# Mutating a minibinder against a cyanobacterial VOC family protein

The target was a VOC family protein from Cyanobacteriota.

Target sequence: MLYTDYATLTLSSPNLARLRQFYRTLLDIAPSFEFPNTYVEFQIGLFRFGIFQPRQEHAGEFAASSGGAMSLCLEVDNLEQAIAAVEAAHSAIAAAPPRPASPIITDFHGREAYAYDPDGNRLILHESGHPATF

Starting binder sequence: SGAMLVKLEVSQEGDDLYVTLYVFNAETGEFDEQEYDVDLDDPDEEVEHDGETFLMYTLDFENSNGNTTKFTLLVLVDEDGEVTFVRPFPR

Structure prediction before any mutation:
């Protein structure tokens, strides 16, 4: 009897290699699993994050995902450094971001900014008023 | 861009792998689920990668709204025929 009950957030991408390199650079971790030209995953602590490339004949099925728009929210120690890391990740793929990062929003719970990966998926960069804990 | 939240439960009995695939349905706020029986002796495809032979299956998943999504189920078995790795991803 085997085993596993994992929930994985899985993104579609028309260019898997590009999105893989972006997140490899941004997260500074190697993929936990890769199947060439098809699927890549990253293990971020207990969180599993996958990227797949649809076959050409199925690409239309994923243009308007039934799962709705989800954003990857990253807790960061320093918001300016996180924004710079996103810029560095775009530079690593020799591209400008498809959309500029948002202005920094500050409130009494912390600060946040929106950034975007090469495919236009939203990243929410959030810096709390407290040091990160593990 | 499309995002899916997916989870999997598996159990193996000999050459039979019993799979329950869960896909979150944002319209209902719940996971839809579907069960599959796959035969480890009869994969849809075998693919060599990094010195390993992966078994591949195509699963048709129908959500509660009647929409169908194809998934690849990727399976690795050891030399004793025991499943050591399973991953679903949309296709």
């Amino acid at each position: 009897m085997l085993y596993t009950d994992y929930a994985t957030l899985t993104l579609s991408s028309p260019n898997l290699a590009r999105l893989r390199q972006f997140y490899r650079t941004l997260l500074d971790i190697a993929p936990s699993f890769e199947f060439p030209n098809t699927y890549v995953e990253f293990q971020i602590g207990l969180f599993r994050f996958g990227i797949f490339q649809p076959r050409q004949e199925h690409a239309g099925e994923f243009a308007a995902s039934s799962g709705g728009a989800m954003s990857l929210c990253l807790e960061v120690d320093n918001l300016e450094q996180a924004i710079a890391a996103v810029e560095a990740a775009h530079s690593a793929i020799a591209a400008a971001p498809p959309r500029p990062a948002s202005p920094i929003i500050t409130d009494f719970h912390g600060r946040e900014a929106y950034a975007y990966d090469p495919d236009g998926n939203r990243l929410i960069l959030h810096e709390s008023g407290h040091p990160a804990t593990f | 861009s499309g995002a899916m939240l997916v989870k999997l439960e598996v159990s193996q009995e000999g050459d039979d792998l019993y799979v329950t695939l869960y896909v979150f349905n944002a319209e209902t706020g719940e996971f839809d689920e579907q069960e599959y029986d796959v035969d480890l002796d009869d994969p849809d495809e075998e693919v060599e990668h990094d010195g390993e032979t992966f078994l591949m299956y195509t699963l048709d998943f129908e959500n509660s709204n009647g929409n169908t999504t194809k998934f690849t189920l990727l399976v690795l078995v050891d030399e004793d025929g025991e499943v050591t790795f399973v991953r679903p991803f949309p296709r």

Every structure and binding outcome here was predicted by computation, and nothing was measured.

## Step 1: E9Q/V10I

For E9Q/V10I, the predicted effect on binding was neutral. On the binder's first strand, Glu9 had grazed the target's Thr4, while Gln9 rested against target Leu2. Ile10 kept valine's packing and backbone hydrogen bond with target Tyr3, as suits a swap between similar branched side chains. The starting design stayed in place.

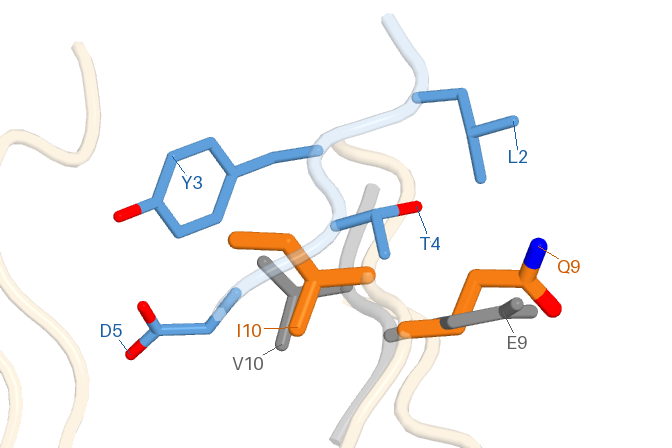
V10I and E9Q, with old side chains in gray, new ones in orange, and target residues Leu2, Tyr3, Thr4 and Asp5 in blue. In every panel, a dashed line is a polar contact in that particular model; the text counts only contacts that most of the models share.

## Step 2: F54R/F85Y/F89N

In the F54R/F85Y/F89N variant, the modeled interaction was greatly weakened, and no reliable bound arrangement emerged. Between them, the three binder phenylalanines had covered the target's Phe33, Phe35, Thr38 and Tyr39. More polar replacements probably suited this largely aromatic surface poorly, though no single mutation could be blamed.

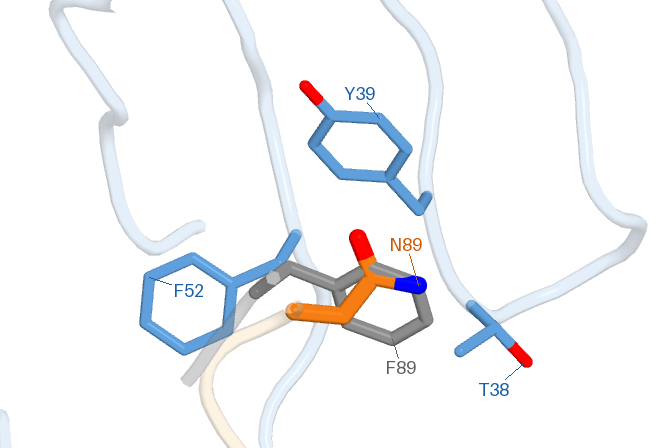
F89N, laid onto the earlier design's pose, beside target Thr38, Tyr39 and Phe52.

## Step 3: A3H/L74K/R91K

Modeled next was A3H/L74K/R91K, which appeared to impair binding severely and left the binder's placement uncertain. Its Ala3 had nestled against target Met70, and its Leu74 against target Phe33 and Phe35. Histidine may have crowded the first site, and lysine would have brought charge into the greasy second one. R91K kept a positive charge at the end that had sat near target Arg55.

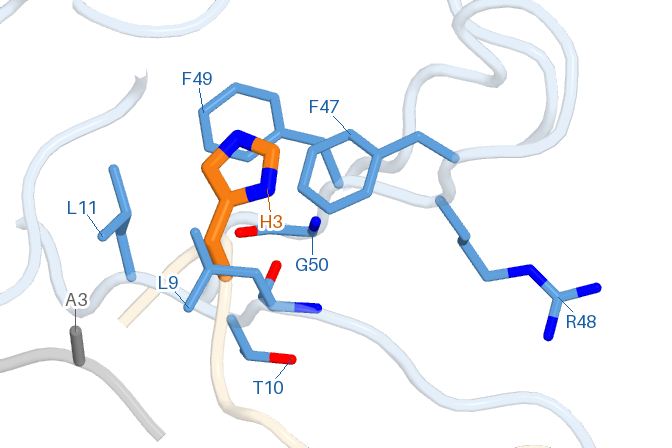
A3H, superimposed on the earlier design's pose, with target Leu9 to Leu11 and Phe47 to Gly50.

## Step 4: E9Q/Q12F

After E9Q/Q12F, the binder was predicted to bind more loosely. Its Glu9 and Gln12 had only brushed the target's Thr4 and Met1, respectively. Since E9Q was tolerated in step 1, suspicion fell on the bulky Phe12, but there was no trustworthy complex to show why.

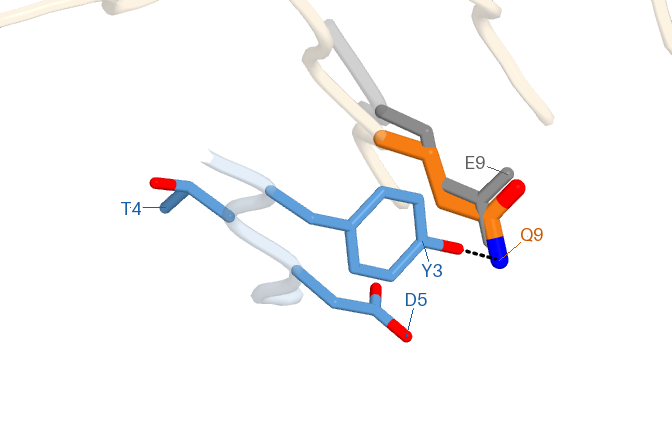
E9Q beside target Tyr3, Thr4 and Asp5.

## Step 5: L8K/V83P/R87Y

For L8K/V83P/R87Y, the computed verdict was neutral. The binder's Lys8 formed a salt bridge with target Asp5 but sat near the like-charged target Arg48. Tyr87 gave up arginine's salt bridge with target Glu41 and leaned on target Phe33, while loop position 83 made no lasting contact either way. Binder His49 and Phe85 also lost contacts, so gains and losses may have canceled out.

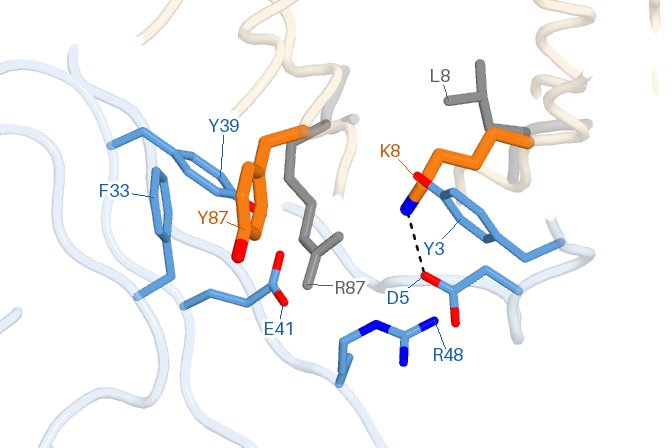
R87Y and L8K among target Tyr3, Asp5, Phe33, Tyr39, Glu41 and Arg48.

## Step 6: L8T/F89V

In the L8T/F89V variant, the predicted interaction was preserved. Binder position 8 remained at the fringe of the interface. Phe89 had lain against the target's Thr38 and Tyr39, and valine met its Tyr39 and Phe52, suggesting that a smaller hydrophobic side chain could stand in for the ring.

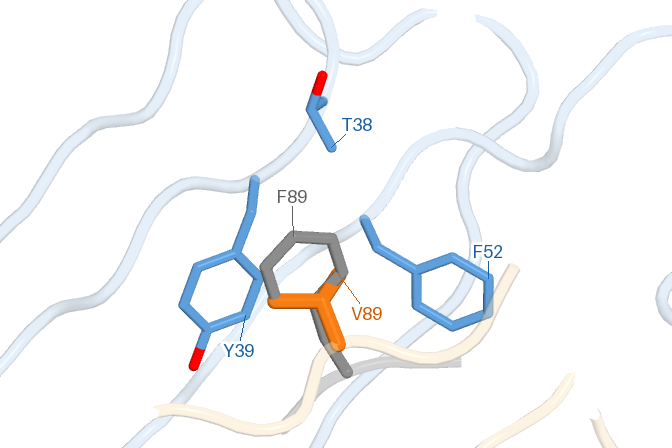
F89V with target Thr38, Tyr39 and Phe52.

## Step 7: E9N/F24V/V86A

When modeled, E9N/F24V/V86A appeared to leave binding unaffected. The binder's Asn9 picked up contact with target Tyr3 as Ala86 lost it, and Val24 dropped a faint touch on target Met70. The larger side chains at binder positions 24 and 86 seemed dispensable in this combination.

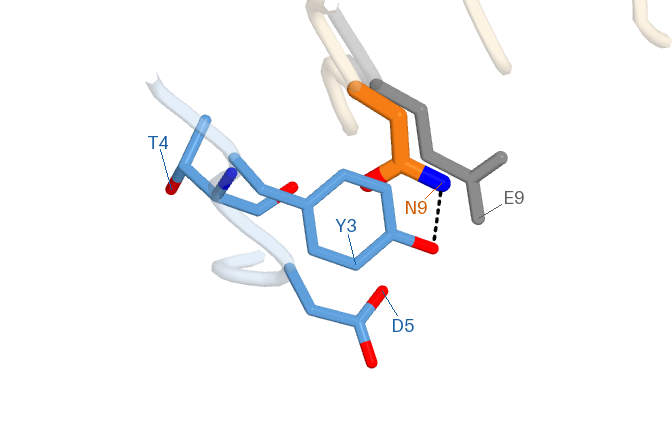
E9N near target Tyr3, Thr4 and Asp5.

## Step 8: G2S/M56Y

After G2S/M56Y, the binder was expected to bind much as before. Its Ser2 lost glycine's backbone hydrogen bonds to target Ser12, and position 56 traded target Phe35 for target Phe52 and Arg55. Binder His49 and Leu74 lost contacts while Glu9 and Phe89 gained some, perhaps an even exchange. The starting design remained the best design so far.

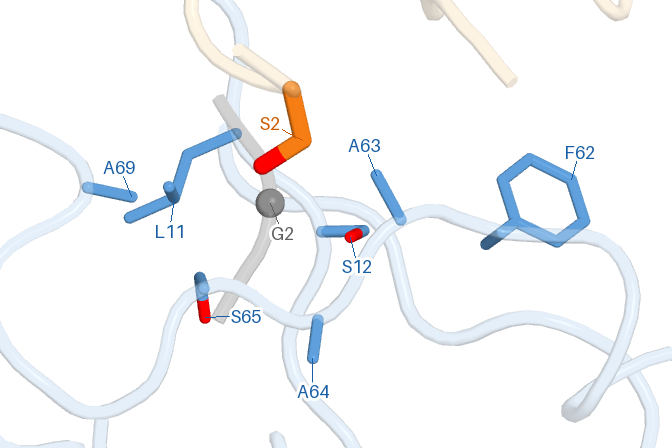
G2S with target Leu11, Ser12, Phe62 to Ser65 and Ala69.

## Step 9: K70F/R91Q

For K70F/R91Q, the predicted verdict was favorable. On the binder's sixth strand, Phe70 settled against target His58, which lysine had scarcely reached. At the C-terminus, Arg91 had held a positive charge near target Arg55, whereas neutral Gln91 packed against that residue and made a backbone hydrogen bond with it.

Ring packing and relief of repulsion could each have helped, outweighing lost hydrogen bonds to the target's His58 and Asn121. Both mutations were carried forward.

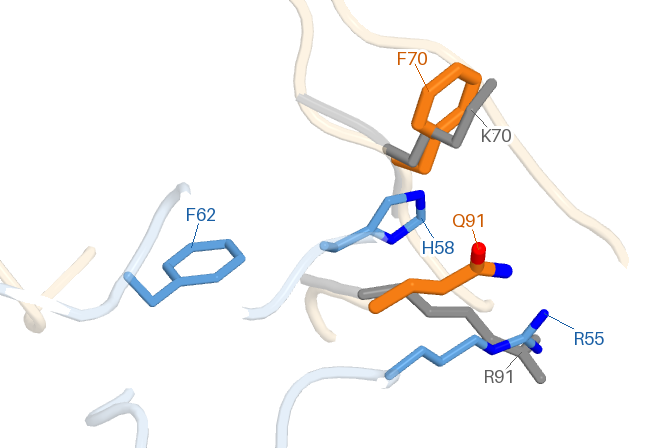
R91Q and K70F beside target Arg55, His58 and Phe62.

## Step 10: Q12A/V47F/T68R

In the Q12A/V47F/T68R variant, the modeled interaction was weaker than in the best design so far. Binder positions 12 and 68 had little contact before or after. Phe47 touched target Phe35 as valine had, but the binder's nearby His49 lost its hold on target Glu34, Phe35 and Pro36. The larger ring may have displaced it.

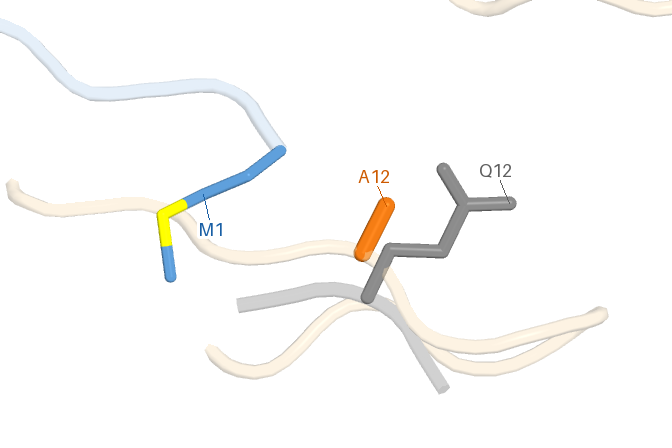
Q12A next to target Met1.

## Step 11: M4Q/L8M

The model of M4Q/L8M pointed to impaired binding. The binder's Gln4 kept the backbone hydrogen bond with target Thr10, Met8 remained as peripheral as leucine, and Ser1 regained its hydrogen bond to target Asn121. These contacts did not explain the decline.

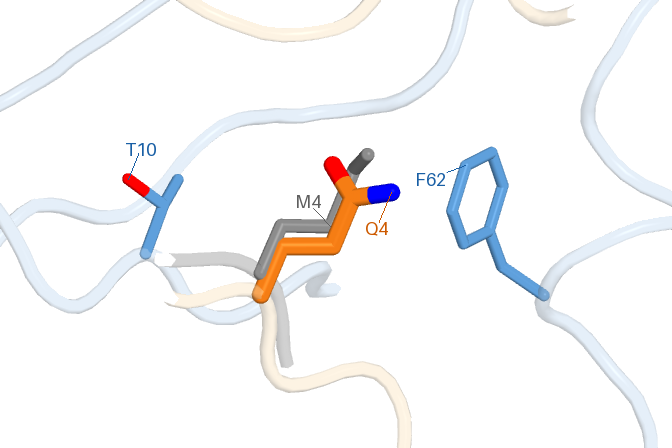
M4Q with target Thr10 and Phe62.

## Step 12: L5E/H49Q/F89M

After L5E/H49Q/F89M, the binder was predicted to hold on more loosely, despite new contacts from its Met4 and Leu8. Gln49 kept histidine's packing but lost the hydrogen bond to target Glu34, while Met89 retained phenylalanine's partners and added target Phe35. Glu5 placed a charge near target Leu9, where there had been a hydrophobic side chain. That was a plausible cost, though it was never tested alone.

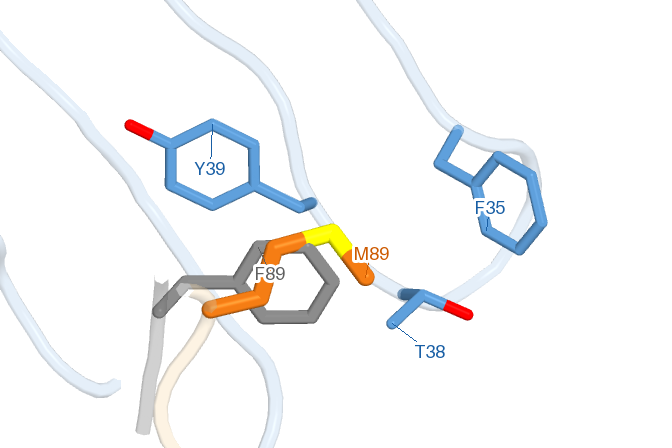
F89M beside target Phe35, Thr38 and Tyr39.

## Step 13: M4A/P90S

For M4A/P90S, the computed verdict was strongly unfavorable. The contacts gave no clear reason: binder Ala4 still paired with target Thr10, and Ser90 touched target Phe62 as well as proline's partner, Phe52. Losing methionine's hydrophobic bulk or proline's rigidity may have mattered.

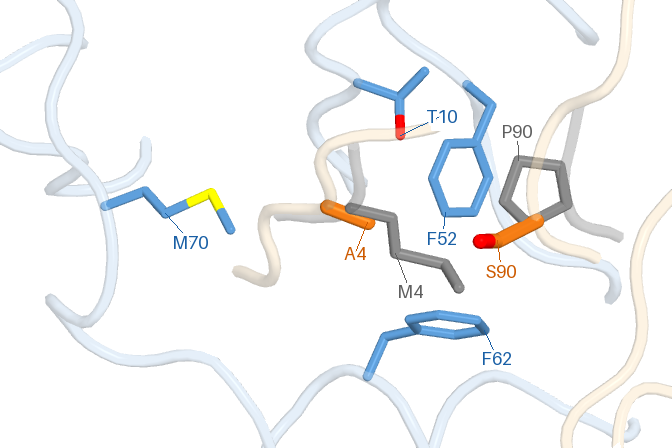
M4A and P90S with target Thr10, Phe52, Phe62 and Met70.

## Step 14: G2E/V6I

In the G2E/V6I variant, the predicted interaction was strengthened. Both positions on the binder's first strand kept their backbone hydrogen bonds, Glu2 with target Ser12 and Ile6 with target Thr8. Glutamate also reached target Phe62, offering side-chain packing that glycine could not, and may have steadied the strand. The two contributions were not separated, and the variant became the best design so far.

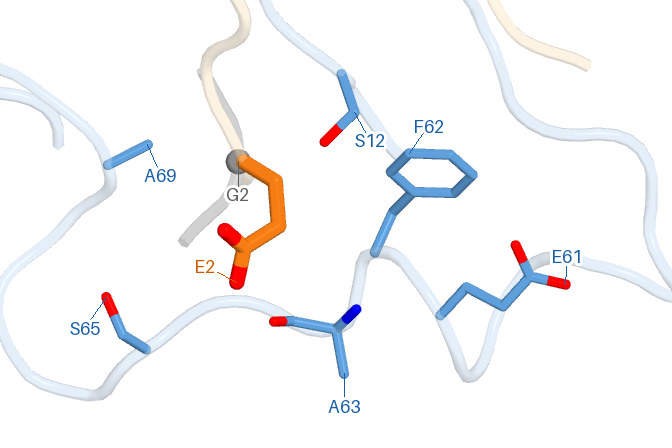
G2E among target Ser12, Glu61, Phe62, Ala63, Ser65 and Ala69.

## Step 15: V10Y/F89E/P90M

Modeling V10Y/F89E/P90M suggested badly impaired binding, with no dependable placement on the target. Binder Val10 had been in light contact with the target's first three residues, while Phe89 and Pro90 had covered target Thr38, Tyr39, Phe52 and Phe62. A carboxylate among those rings was probably costly, although the larger Tyr10 or the loss of proline could also have contributed.

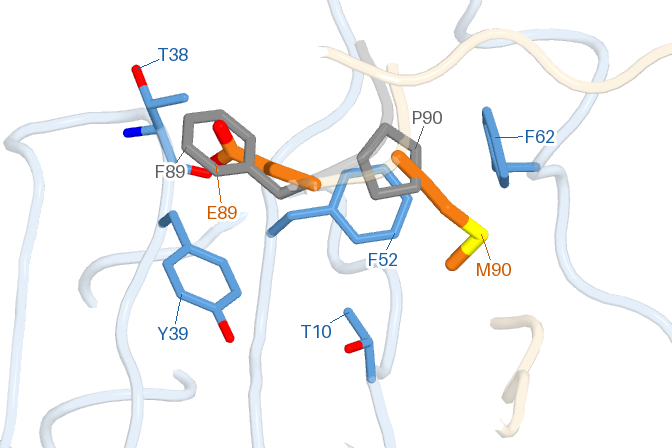
P90M and F89E with target Thr10, Thr38, Tyr39, Phe52 and Phe62.

## Step 16: Y22D/H49L/N67R

After Y22D/H49L/N67R, the binder was expected to bind more tightly. On its fourth strand, Leu49 gave up histidine's hydrogen bond to target Glu34 and contact with target Pro36, and lay against both Phe33 and Phe35 of the target. The latter ring also gained binder Phe89 as a partner while losing binder Phe54.

The binder's Asp22, like tyrosine before it, made no lasting contact, and Arg67 merely skimmed target Glu61 and Phe62. Leucine's hydrophobic fit was therefore a likely but unproven explanation. All three mutations were kept.

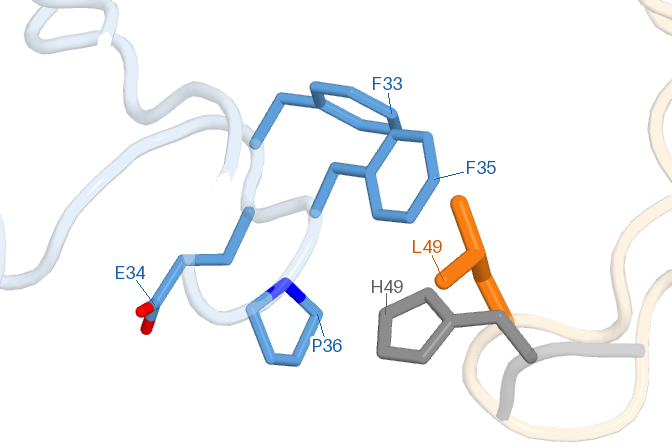
H49L beside target Phe33, Glu34, Phe35 and Pro36.

## Step 17: F89Y/P90R

For F89Y/P90R, the predicted verdict was sharply unfavorable. The binder's Tyr89 exchanged target Phe35 for target Phe52, and Arg90 kept proline's aromatic partners while adding a salt bridge to target Glu61. The contacts alone did not account for so large a drop. Burying polar groups or freeing the backbone from proline's constraint may have cost more than the salt bridge returned.

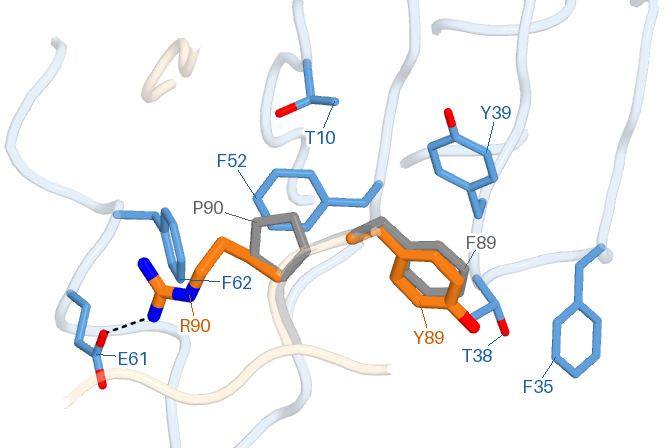
F89Y and P90R with target Phe35, Thr38, Tyr39, Phe52, Glu61 and Phe62.

## The resulting design

The best design overall came from step 16 and carried G2E/V6I/Y22D/H49L/N67R/K70F/R91Q. It was predicted to bind far better than the starting design, with a confidently modeled interface.

Final binder sequence: SEAMLIKLEVSQEGDDLYVTLDVFNAETGEFDEQEYDVDLDDPDEEVELDGETFLMYTLDFENSNGRTTFFTLLVLVDEDGEVTFVRPFPQ

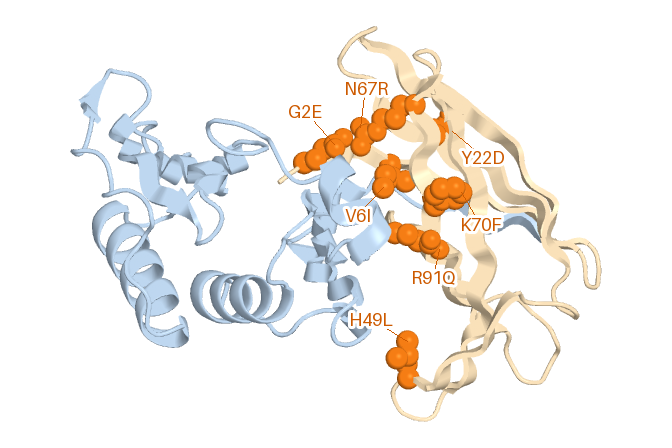
The whole final complex, with the target in pale blue, the binder in pale orange, and side chains that differ from the start as orange spheres.

## What this target wants from a binder

The predictions favored a strand paired along the target's N-terminal stretch, with binder positions 2, 4, 6, 8, 10 and 12 making backbone hydrogen bonds. Several side chains there could vary, and Glu2 with Ile6 was the preferred pair. Keeping Ala3 small and Met4 and Leu5 hydrophobic looked prudent, although each was changed only alongside other mutations.

They also favored hydrophobic cover for the target's Phe33 and Phe35, supplied by binder Val47, Leu49, Phe54, Met56, Leu74, Phe85 and Phe89. Valine was tolerated at position 89, whereas variants with asparagine, glutamate or tyrosine there fared far worse. So did every variant that replaced binder Pro90, which sat against target Phe52 and Phe62.

At the rim, the preferred combination was an aromatic residue at binder position 70, against target His58, and a neutral polar one at 91, beside target Arg55. Binder Arg87 formed salt bridges with target Asp5 and Glu41, though an earlier variant did about as well without it.

The predictions argued against putting charge into the aromatic patches, crowding binder position 47, and giving up Pro90, even when its replacement offered a new salt bridge.